# Nanobody substitutions against a cyanobacterial DUF309 protein

An aspartate on a helix, with a tryptophan nearby, marked the site where a nanobody was modelled on its target, a DUF309 domain-containing protein from Cyanobacteriota. All structures were computed rather than measured, as was every verdict on whether an edit strengthened, weakened or maintained binding.

Target sequence: MDENIGLDLGIEQFNRQDFYACHDTLEAVWLEANPMEKNFYQGILQIAVAHYHLSNHNWRGAVTLLGEGIRRLRNFRPHHRGVDIENLFQTSALLLQDLQAIAPEKLPQWLDQASKEQLAPQIKVESK

Starting nanobody, numbered sequentially rather than by an antibody scheme: EVQLVESGGGLVQAGGSLRLSCVASGITLIKAPMAWYRQPPGNERDWVATILVISTLYADSVKGRFTVSRDNAKNTLYLQMNSLEPEDTATYYCWDKRRNIWGQGTLVTVSS

The two are predicted to dock like this:
């Protein structure tokens, strides 16, 4: 898949909360990416799968993949390939911090009371 | 030398409102996971509300009536209590989860 077309499609899927499709799209791009770009695609797809796990009440899966995805994106801040990685990194880090501070059995209550922004994360494309 | 000091408790009529404060010293409350608990007379300590970095959680019994908030400039945690009921009568404590530090509590009495 063309790297730019695959990235654009993966972002669109993420932004409509189609997290598993985002994972599949970016995994296909990741498989063919040069070594310097692999962590960029893997970091985004791991955050997508973390949100998939979150929506399925899988606290451990969400926390684990958020942490791994954030770590892989660290060196692509603030922007990479037109994507606002700083925003994705910071919002994901704050979410991870909150999830780690609750007991796993409270995840259903947290999901019931969570804001739309926390449940419908957005990847922003830099215009500058 | 870390201290949490609650204040703002008192006697209030049912249906009334009260705002509790929890002032921290020796630590910053910025981004700290904090909670409010309450202990009704002769009962165990019950969870009331938790404030995290970007989220808040409430016990079902207080959801919609109580609001937890944080003022970073004053290093203070607040609990705004509205539509108070006699069942809300308790000593209210703030708690720093990370450090396992409790305040000494402030008594709230809700009458008839």
């Amino acid at each position: 898949m063309d790297e730019n077309i695959g990235l654009d499609l993966g972002i669109e899927q993420f932004n409509r909360q189609d997290f598993y499709a985002c994972h599949d799209t970016l995994e296909a791009v990741w498989l063919e990416a040069n070594p310097m770009e692999k962590n960029f695609y893997q970091g985004i797809l791991q955050i997508a799968v973390a949100h998939y796990h979150l929506s399925n009440h899988n606290w451990r899966g969400a926390v684990t993949l958020l942490g791994e995805g954030i770590r892989r994106l660290r060196n692509f801040r603030p922007h990479h390939r037109g994507v606002d990685i700083e925003n994705l990194f910071q919002t994901s880090a704050l979410l991870l911090q909150d999830l780690q501070a609750i007991a796993p059995e409270k995840l259903p209550q947290w999901l019931d009371q969570a804001s739309k922004e926390q449940l419908a994360p957005q990847i922003k494309v830099e215009s500058k | 030398e870390v201290q949490l000091v609650e204040s703002g408790g008192g006697l209030v009529q049912a249906g009334g409102s009260l705002r509790l404060s929890c002032v921290a010293s020796g630590i910053t409350l910025i981004k700290a996971p904090m909670a409010w608990y309450r202990q009704p007379p002769g009962n165990e300590r019950d969870w009331v509300a938790t404030i995290l970095v970007i989220s808040t959680l409430y016990a079902d019994s207080v959801k919609g009536r109580f609001t937890v908030s944080r003022d970073n400039a004053k290093n203070t945690l607040y609990l705004q209590m509205n539509s108070l009921e006699p069942e809300d009568t308790a000593t209210y404590y703030c708690w720093d989860k990370r450090r396992n530090i409790w305040g000494q509590g402030t008594l709230v009495t809700v009458s008839s």

The binder's CDR2 loop lay against target Asp98 and Trp110, while CDR1 and CDR3 met target Ala101. From the framework, Trp47 rested on target Gln109 and Lys63 formed a salt bridge with target Asp112. Each trial began from the working design, the best found up to then, and only improvements were carried forward.

## Trial 1: K31A

Binder Lys31, in CDR1, only grazed target Gln97. Shortening it to alanine gave a poorer predicted binder. Alanine kept the same faint contact, so the contacts did not explain the loss.

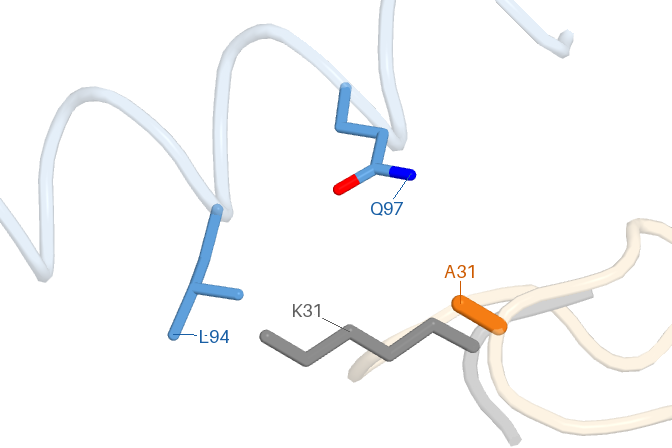
K31A near target Leu94 and Gln97, with the old side chain gray, the new one orange and target residues blue. In every panel, a dashed line is a polar contact in that particular model; some don't hold up in repeat predictions, and the text doesn't count them.

## Trial 2: S55R

Binder Ser55, in CDR2, hydrogen-bonded to target Asp98, Trp110 and Gln118, lay against the tryptophan, and also bonded to Asp98 through its backbone. With arginine there, predicted binding was greatly reduced. The variant could not be placed reliably on the target. Although arginine can pair with aspartate, it was probably too long for this close network.

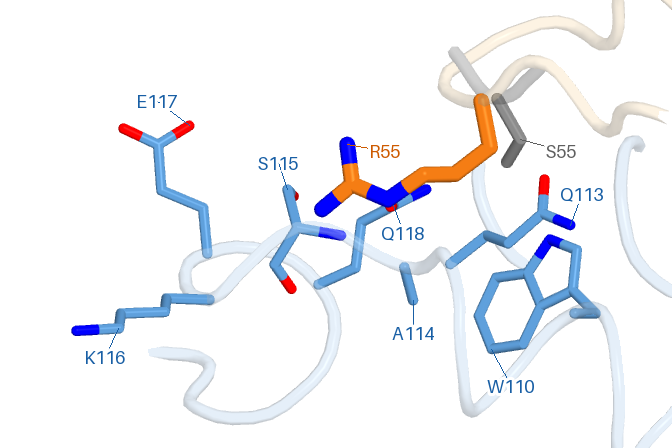
S55R overlaid on the working design's pose, near target Trp110, Gln113, Ala114 and Gln118.

## Trial 3: L52I, Y58W, K97S and R98K

In the binder's CDR2, Leu52 rested against target Asp98, and Tyr58 made backbone hydrogen bonds to target Gln109 and Gln113. In CDR3, Lys97 bonded to the backbone of target Ala101, while Arg98 had no lasting contact. The combined substitutions scored far below the working design. No dependable complex emerged, and the loss could not be assigned to any one edit.

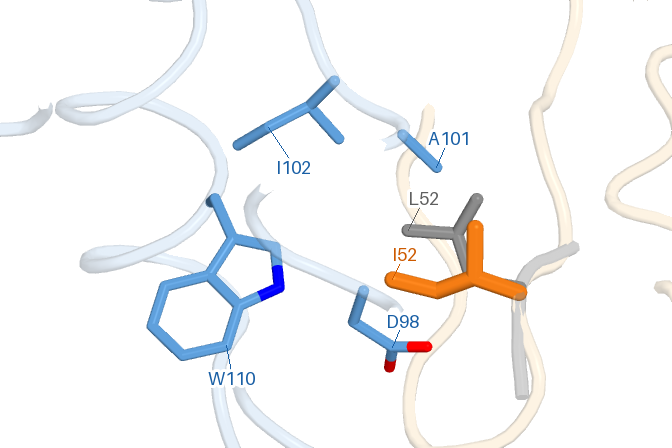
L52I overlaid on the working design's pose, with target Asp98, Ala101, Ile102 and Trp110.

## Trial 4: K97T

Threonine replaced binder Lys97, the CDR3 residue that hydrogen-bonded to the backbone of target Ala101. This variant was expected to be a much weaker binder. Its placement was uncertain, but a short, branched side chain plausibly could not span the distance to that backbone.

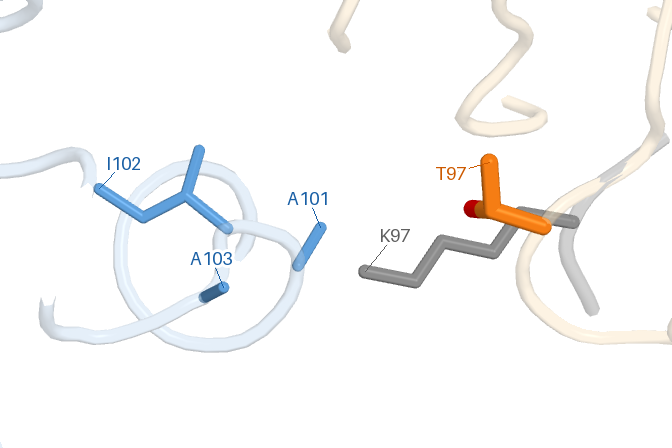
K97T beside target Ala101, Ile102 and Ala103.

## Trial 5: A59L

Binder Ala59, in CDR2, brushed target Gln109. Leucine left predicted binding essentially unchanged, and alanine was retained. The larger side chain found no steady partner, suggesting that its added hydrophobic surface lay outside the interface.

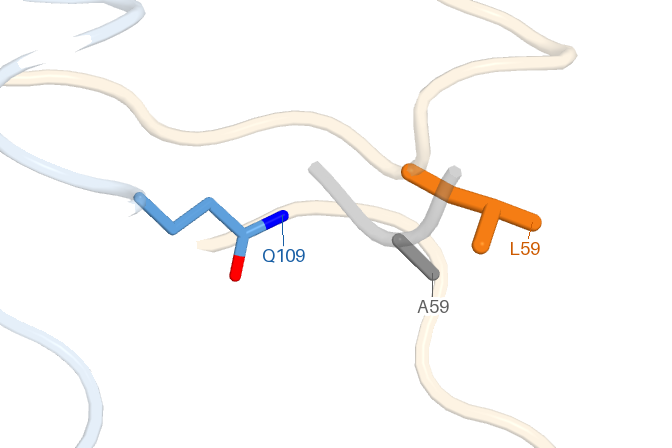
A59L near target Gln109.

## Trial 6: L52I, S55E, Y58L and R98M

These substitutions altered binder Leu52 and Ser55, both on target Asp98, along with binder Tyr58, bonded to target Gln109 and Gln113, and the binder's unengaged Arg98. The variant ranked far lower. It had no trustworthy pose. Glutamate would put negative charge beside the target's aspartate, a likely penalty, though its effect was not isolated.

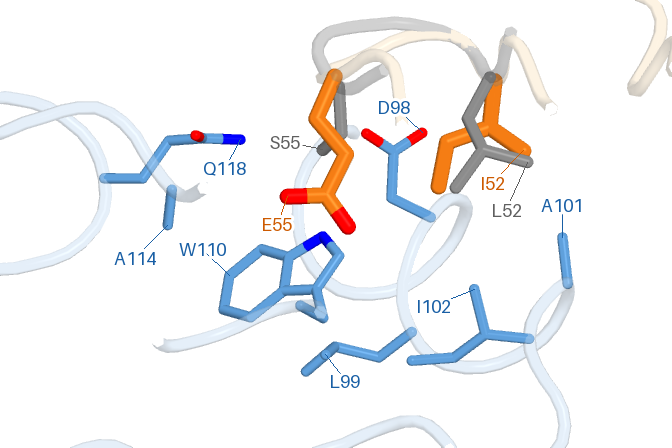
S55E and L52I overlaid on the working design's pose, near target Asp98, Ile102, Trp110 and Gln118.

## Trial 7: P33L, V53I, L57W and R98K

Binder Pro33 sat against target Ala101, binder Val53 made a backbone hydrogen bond to target Asp98, and binder Leu57 leaned on target Trp110. The binder's Arg98 had no regular partner. Changing all four produced a far poorer predicted binder. Its position on the target was unresolved. Three interface side chains had grown at once, so crowding was one possible cause.

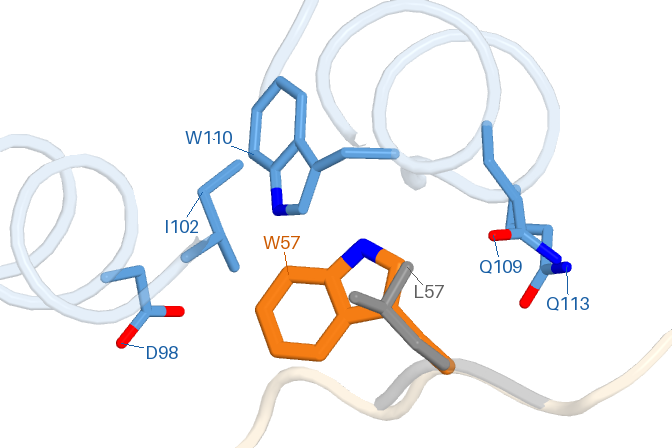
L57W overlaid on the working design's pose, among target Ile102, Gln109, Trp110 and Gln113.

## Trial 8: S55T

Binder Ser55, the hydrogen-bonding partner of target Asp98, Trp110 and Gln118, became threonine. Predicted binding fell sharply, and no reliable arrangement was found. Threonine keeps the hydroxyl but adds a methyl group on the beta carbon. Branching so near the backbone may have distorted the loop or turned the hydroxyl away from its partners.

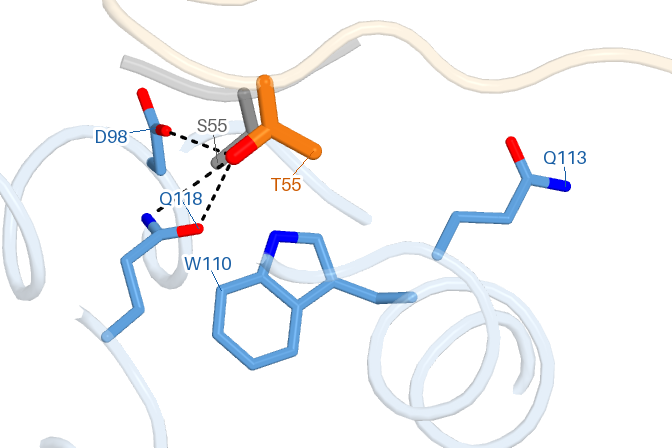
S55T with target Asp98, Trp110, Gln113 and Gln118.

## Trial 9: L57M

Binder Leu57, the CDR2 residue leaning on target Trp110, became methionine. The variant scored above the working design and took its place. Methionine lay against the same tryptophan, so no new partner accounted for the gain. Its flexible, sulfur-containing chain may have fitted the aromatic ring more comfortably in this version of the loop.

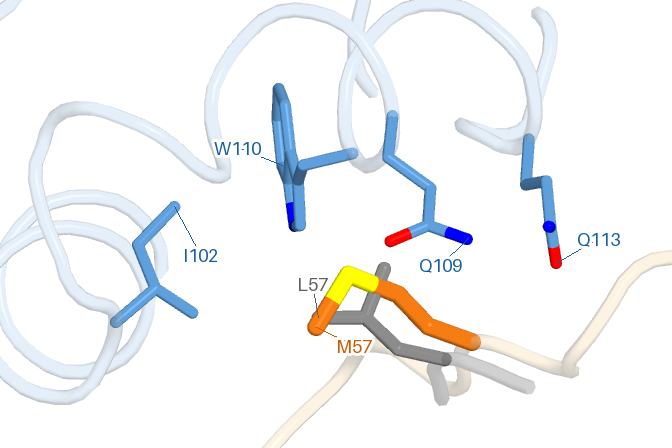
L57M with target Ile102, Gln109, Trp110 and Gln113.

## Trial 10: P33G

With Met57 now in the binder, glycine replaced Pro33, the CDR1 contact with target Ala101. The result was expected to bind much more weakly. It lacked a credible pose. Glycine removes both proline's nonpolar ring and its restraint on the backbone, and either loss could have mattered.

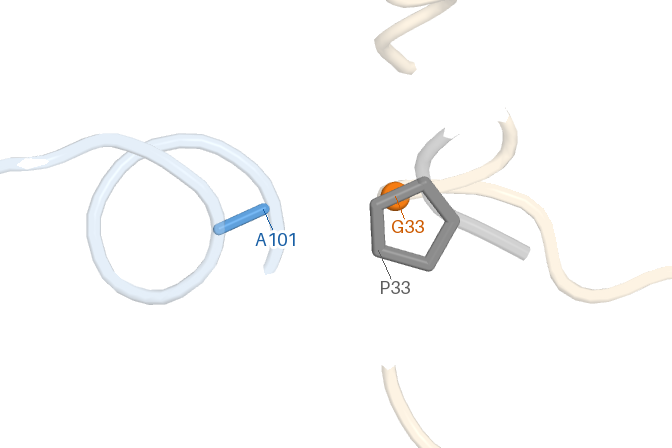
P33G beside target Ala101.

## Trial 11: I54L

Binder Ile54, in CDR2, touched target Leu94 and made a backbone hydrogen bond to target Asp98. The leucine variant ranked lower. Both interactions survived, leaving the decline unexplained by contacts, though isoleucine's shape perhaps matched the helix surface better.

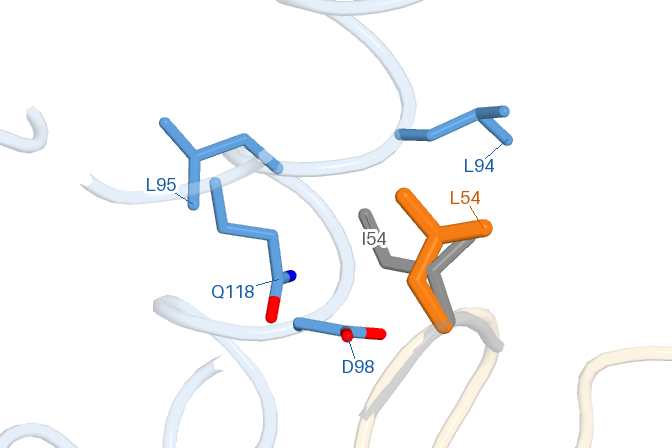
I54L with target Leu94, Leu95, Asp98 and Gln118.

## Trial 12: I54K

Lysine was next put in place of binder Ile54, against target Leu94. Predicted binding was greatly reduced, and the complex could not be modelled with confidence. A charged group is costly to bury against leucine, which may explain why lysine fared worse than the nonpolar replacement.

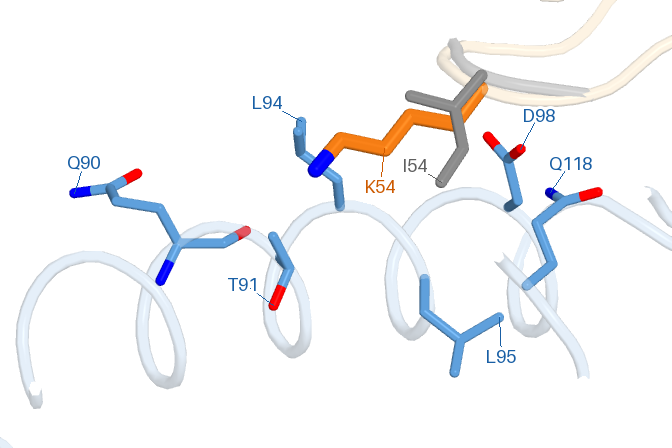
I54K overlaid on the working design's pose, near target Leu94, Leu95, Asp98 and Gln118.

## Trial 13: L52T

Binder Leu52, which lay against target Asp98, was changed to threonine. This design scored far below the working design. No firm pose was available to inspect, but the shorter, more polar, beta-branched residue probably could not reproduce leucine's packing.

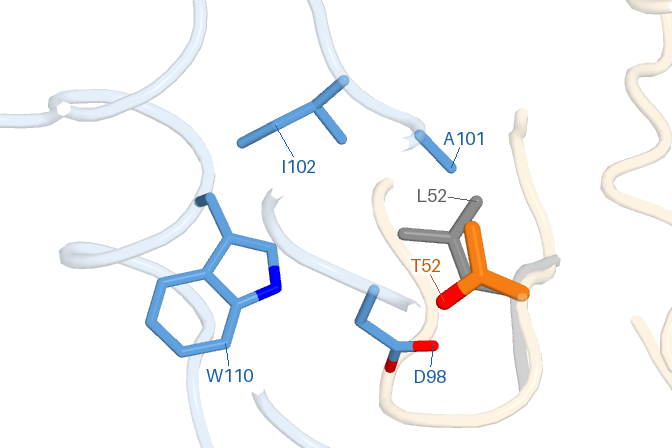
L52T overlaid on the working design's pose, with target Asp98, Ala101, Ile102 and Trp110.

## Trial 14: L52G, V53K, T56V and Y58W

All four substitutions fell in the binder's CDR2. In the working design, Leu52 and the Val53 backbone met target Asp98, and Val53 also touched target Leu94. Binder Thr56 skimmed target Gln113, to which binder Tyr58 made a backbone hydrogen bond. The variant was a much poorer predicted binder, without a dependable placement. Losing the leucine side chain may have contributed, as L52T suggested, but the effects could not be separated.

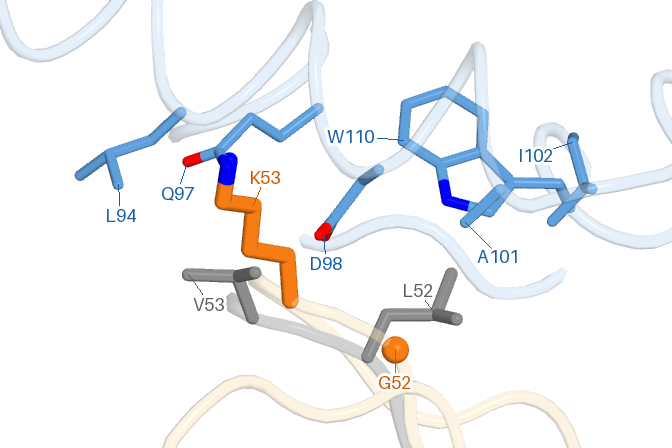
V53K and L52G overlaid on the working design's pose, near target Leu94, Gln97, Asp98 and Ile102.

## Trial 15: V53A

Alanine replaced binder Val53, which touched target Leu94 and bonded through its backbone to target Asp98. Predicted binding improved, and this became the working design. Ala53 kept the backbone bond but gave up Leu94. Binder Lys31 now lay against that leucine and made a backbone hydrogen bond to target Gln97. Trimming the valine seemingly let CDR1 settle closer to the helix.

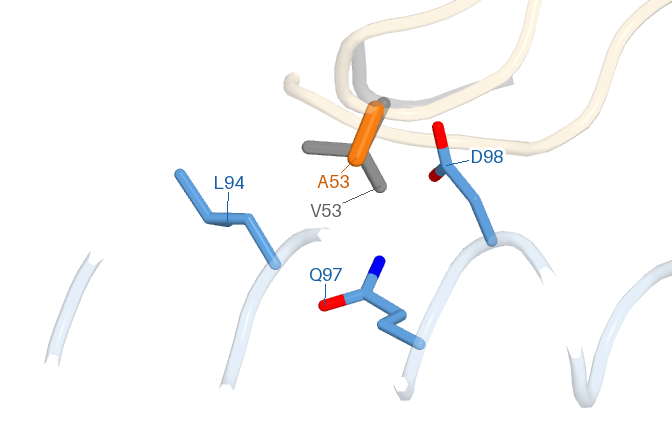
V53A with target Leu94, Gln97 and Asp98.

## Trial 16: L29I, S55N, M57L and K97Q

Binder Leu29, in CDR1, had no persistent contact. Binder Ser55 hydrogen-bonded to target Asp98 and Trp110, binder Met57 rested on that tryptophan, and binder Lys97 by now only grazed target Ala101. The combination, which restored leucine at position 57, ranked higher and became the working design.

Asn55 kept the backbone bond to target Asp98, bonded to the backbone of target Trp110, and nestled against Trp110 and target Ala114. Binder Leu57 touched target Gln109, Trp110 and Gln113, and binder Gln97 hydrogen-bonded to the backbone of target Ala101. Ile29 remained unengaged. Elsewhere, binder Pro33, Leu52 and Ile54 gained packing with target Ala101, Ile102 and Asp98 respectively, while binder Lys63 lost its packing against target Gln113. The new amides plausibly suited the target's exposed backbone groups, but no single substitution could be credited.

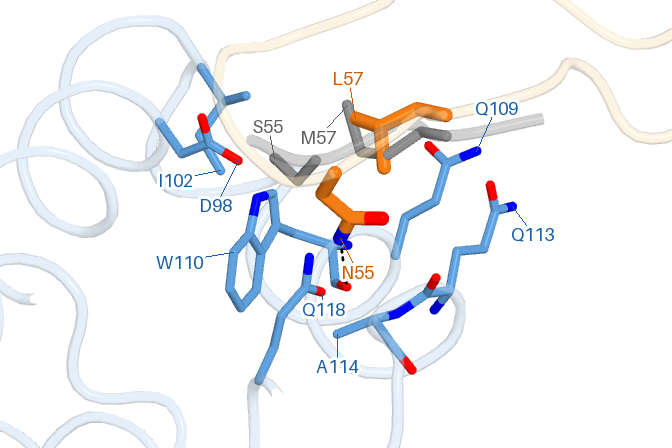
S55N and M57L among target Asp98, Gln109, Trp110, Gln113 and Ala114.

## The final design

The design from trial 16 was the best overall and a far better predicted binder than the start, with a confidently modelled interface. It carried L29I, V53A, S55N and K97Q, the earlier L57M having been reversed.

Final sequence: EVQLVESGGGLVQAGGSLRLSCVASGITIIKAPMAWYRQPPGNERDWVATILAINTLYADSVKGRFTVSRDNAKNTLYLQMNSLEPEDTATYYCWDQRRNIWGQGTLVTVSS

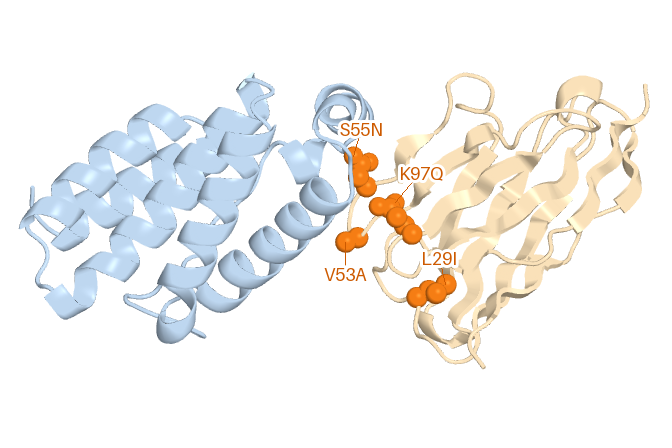
The final complex, with the target pale blue, the binder pale orange and the side chains changed by L29I, V53A, S55N and K97Q as orange spheres.

## What this target wants from a binder

The predictions favored a CDR2 whose backbone at positions 53 to 55 hydrogen-bonded to target Asp98, surrounded by well-fitted nonpolar side chains. In the binder, that meant leucine at 52, a small alanine at 53, isoleucine at 54 against target Leu94 and Leu95, and leucine or methionine at 57 on target Trp110. Binder position 55 suited a compact polar residue without beta branching: serine or, alongside other changes, asparagine.

Around this core, the best model had binder Lys31 on target Leu94 and the backbone of binder Tyr58 bonded to target Gln109 and Gln113. At target Ala101, the predictions favored binder Pro33 and a long hydrogen-bond donor, lysine or glutamine, at binder position 97.

They disfavored threonine at binder positions 52, 55 and 97, arginine at 55, lysine at 54 and glycine at 33, and less severely leucine at 54 and alanine at 31.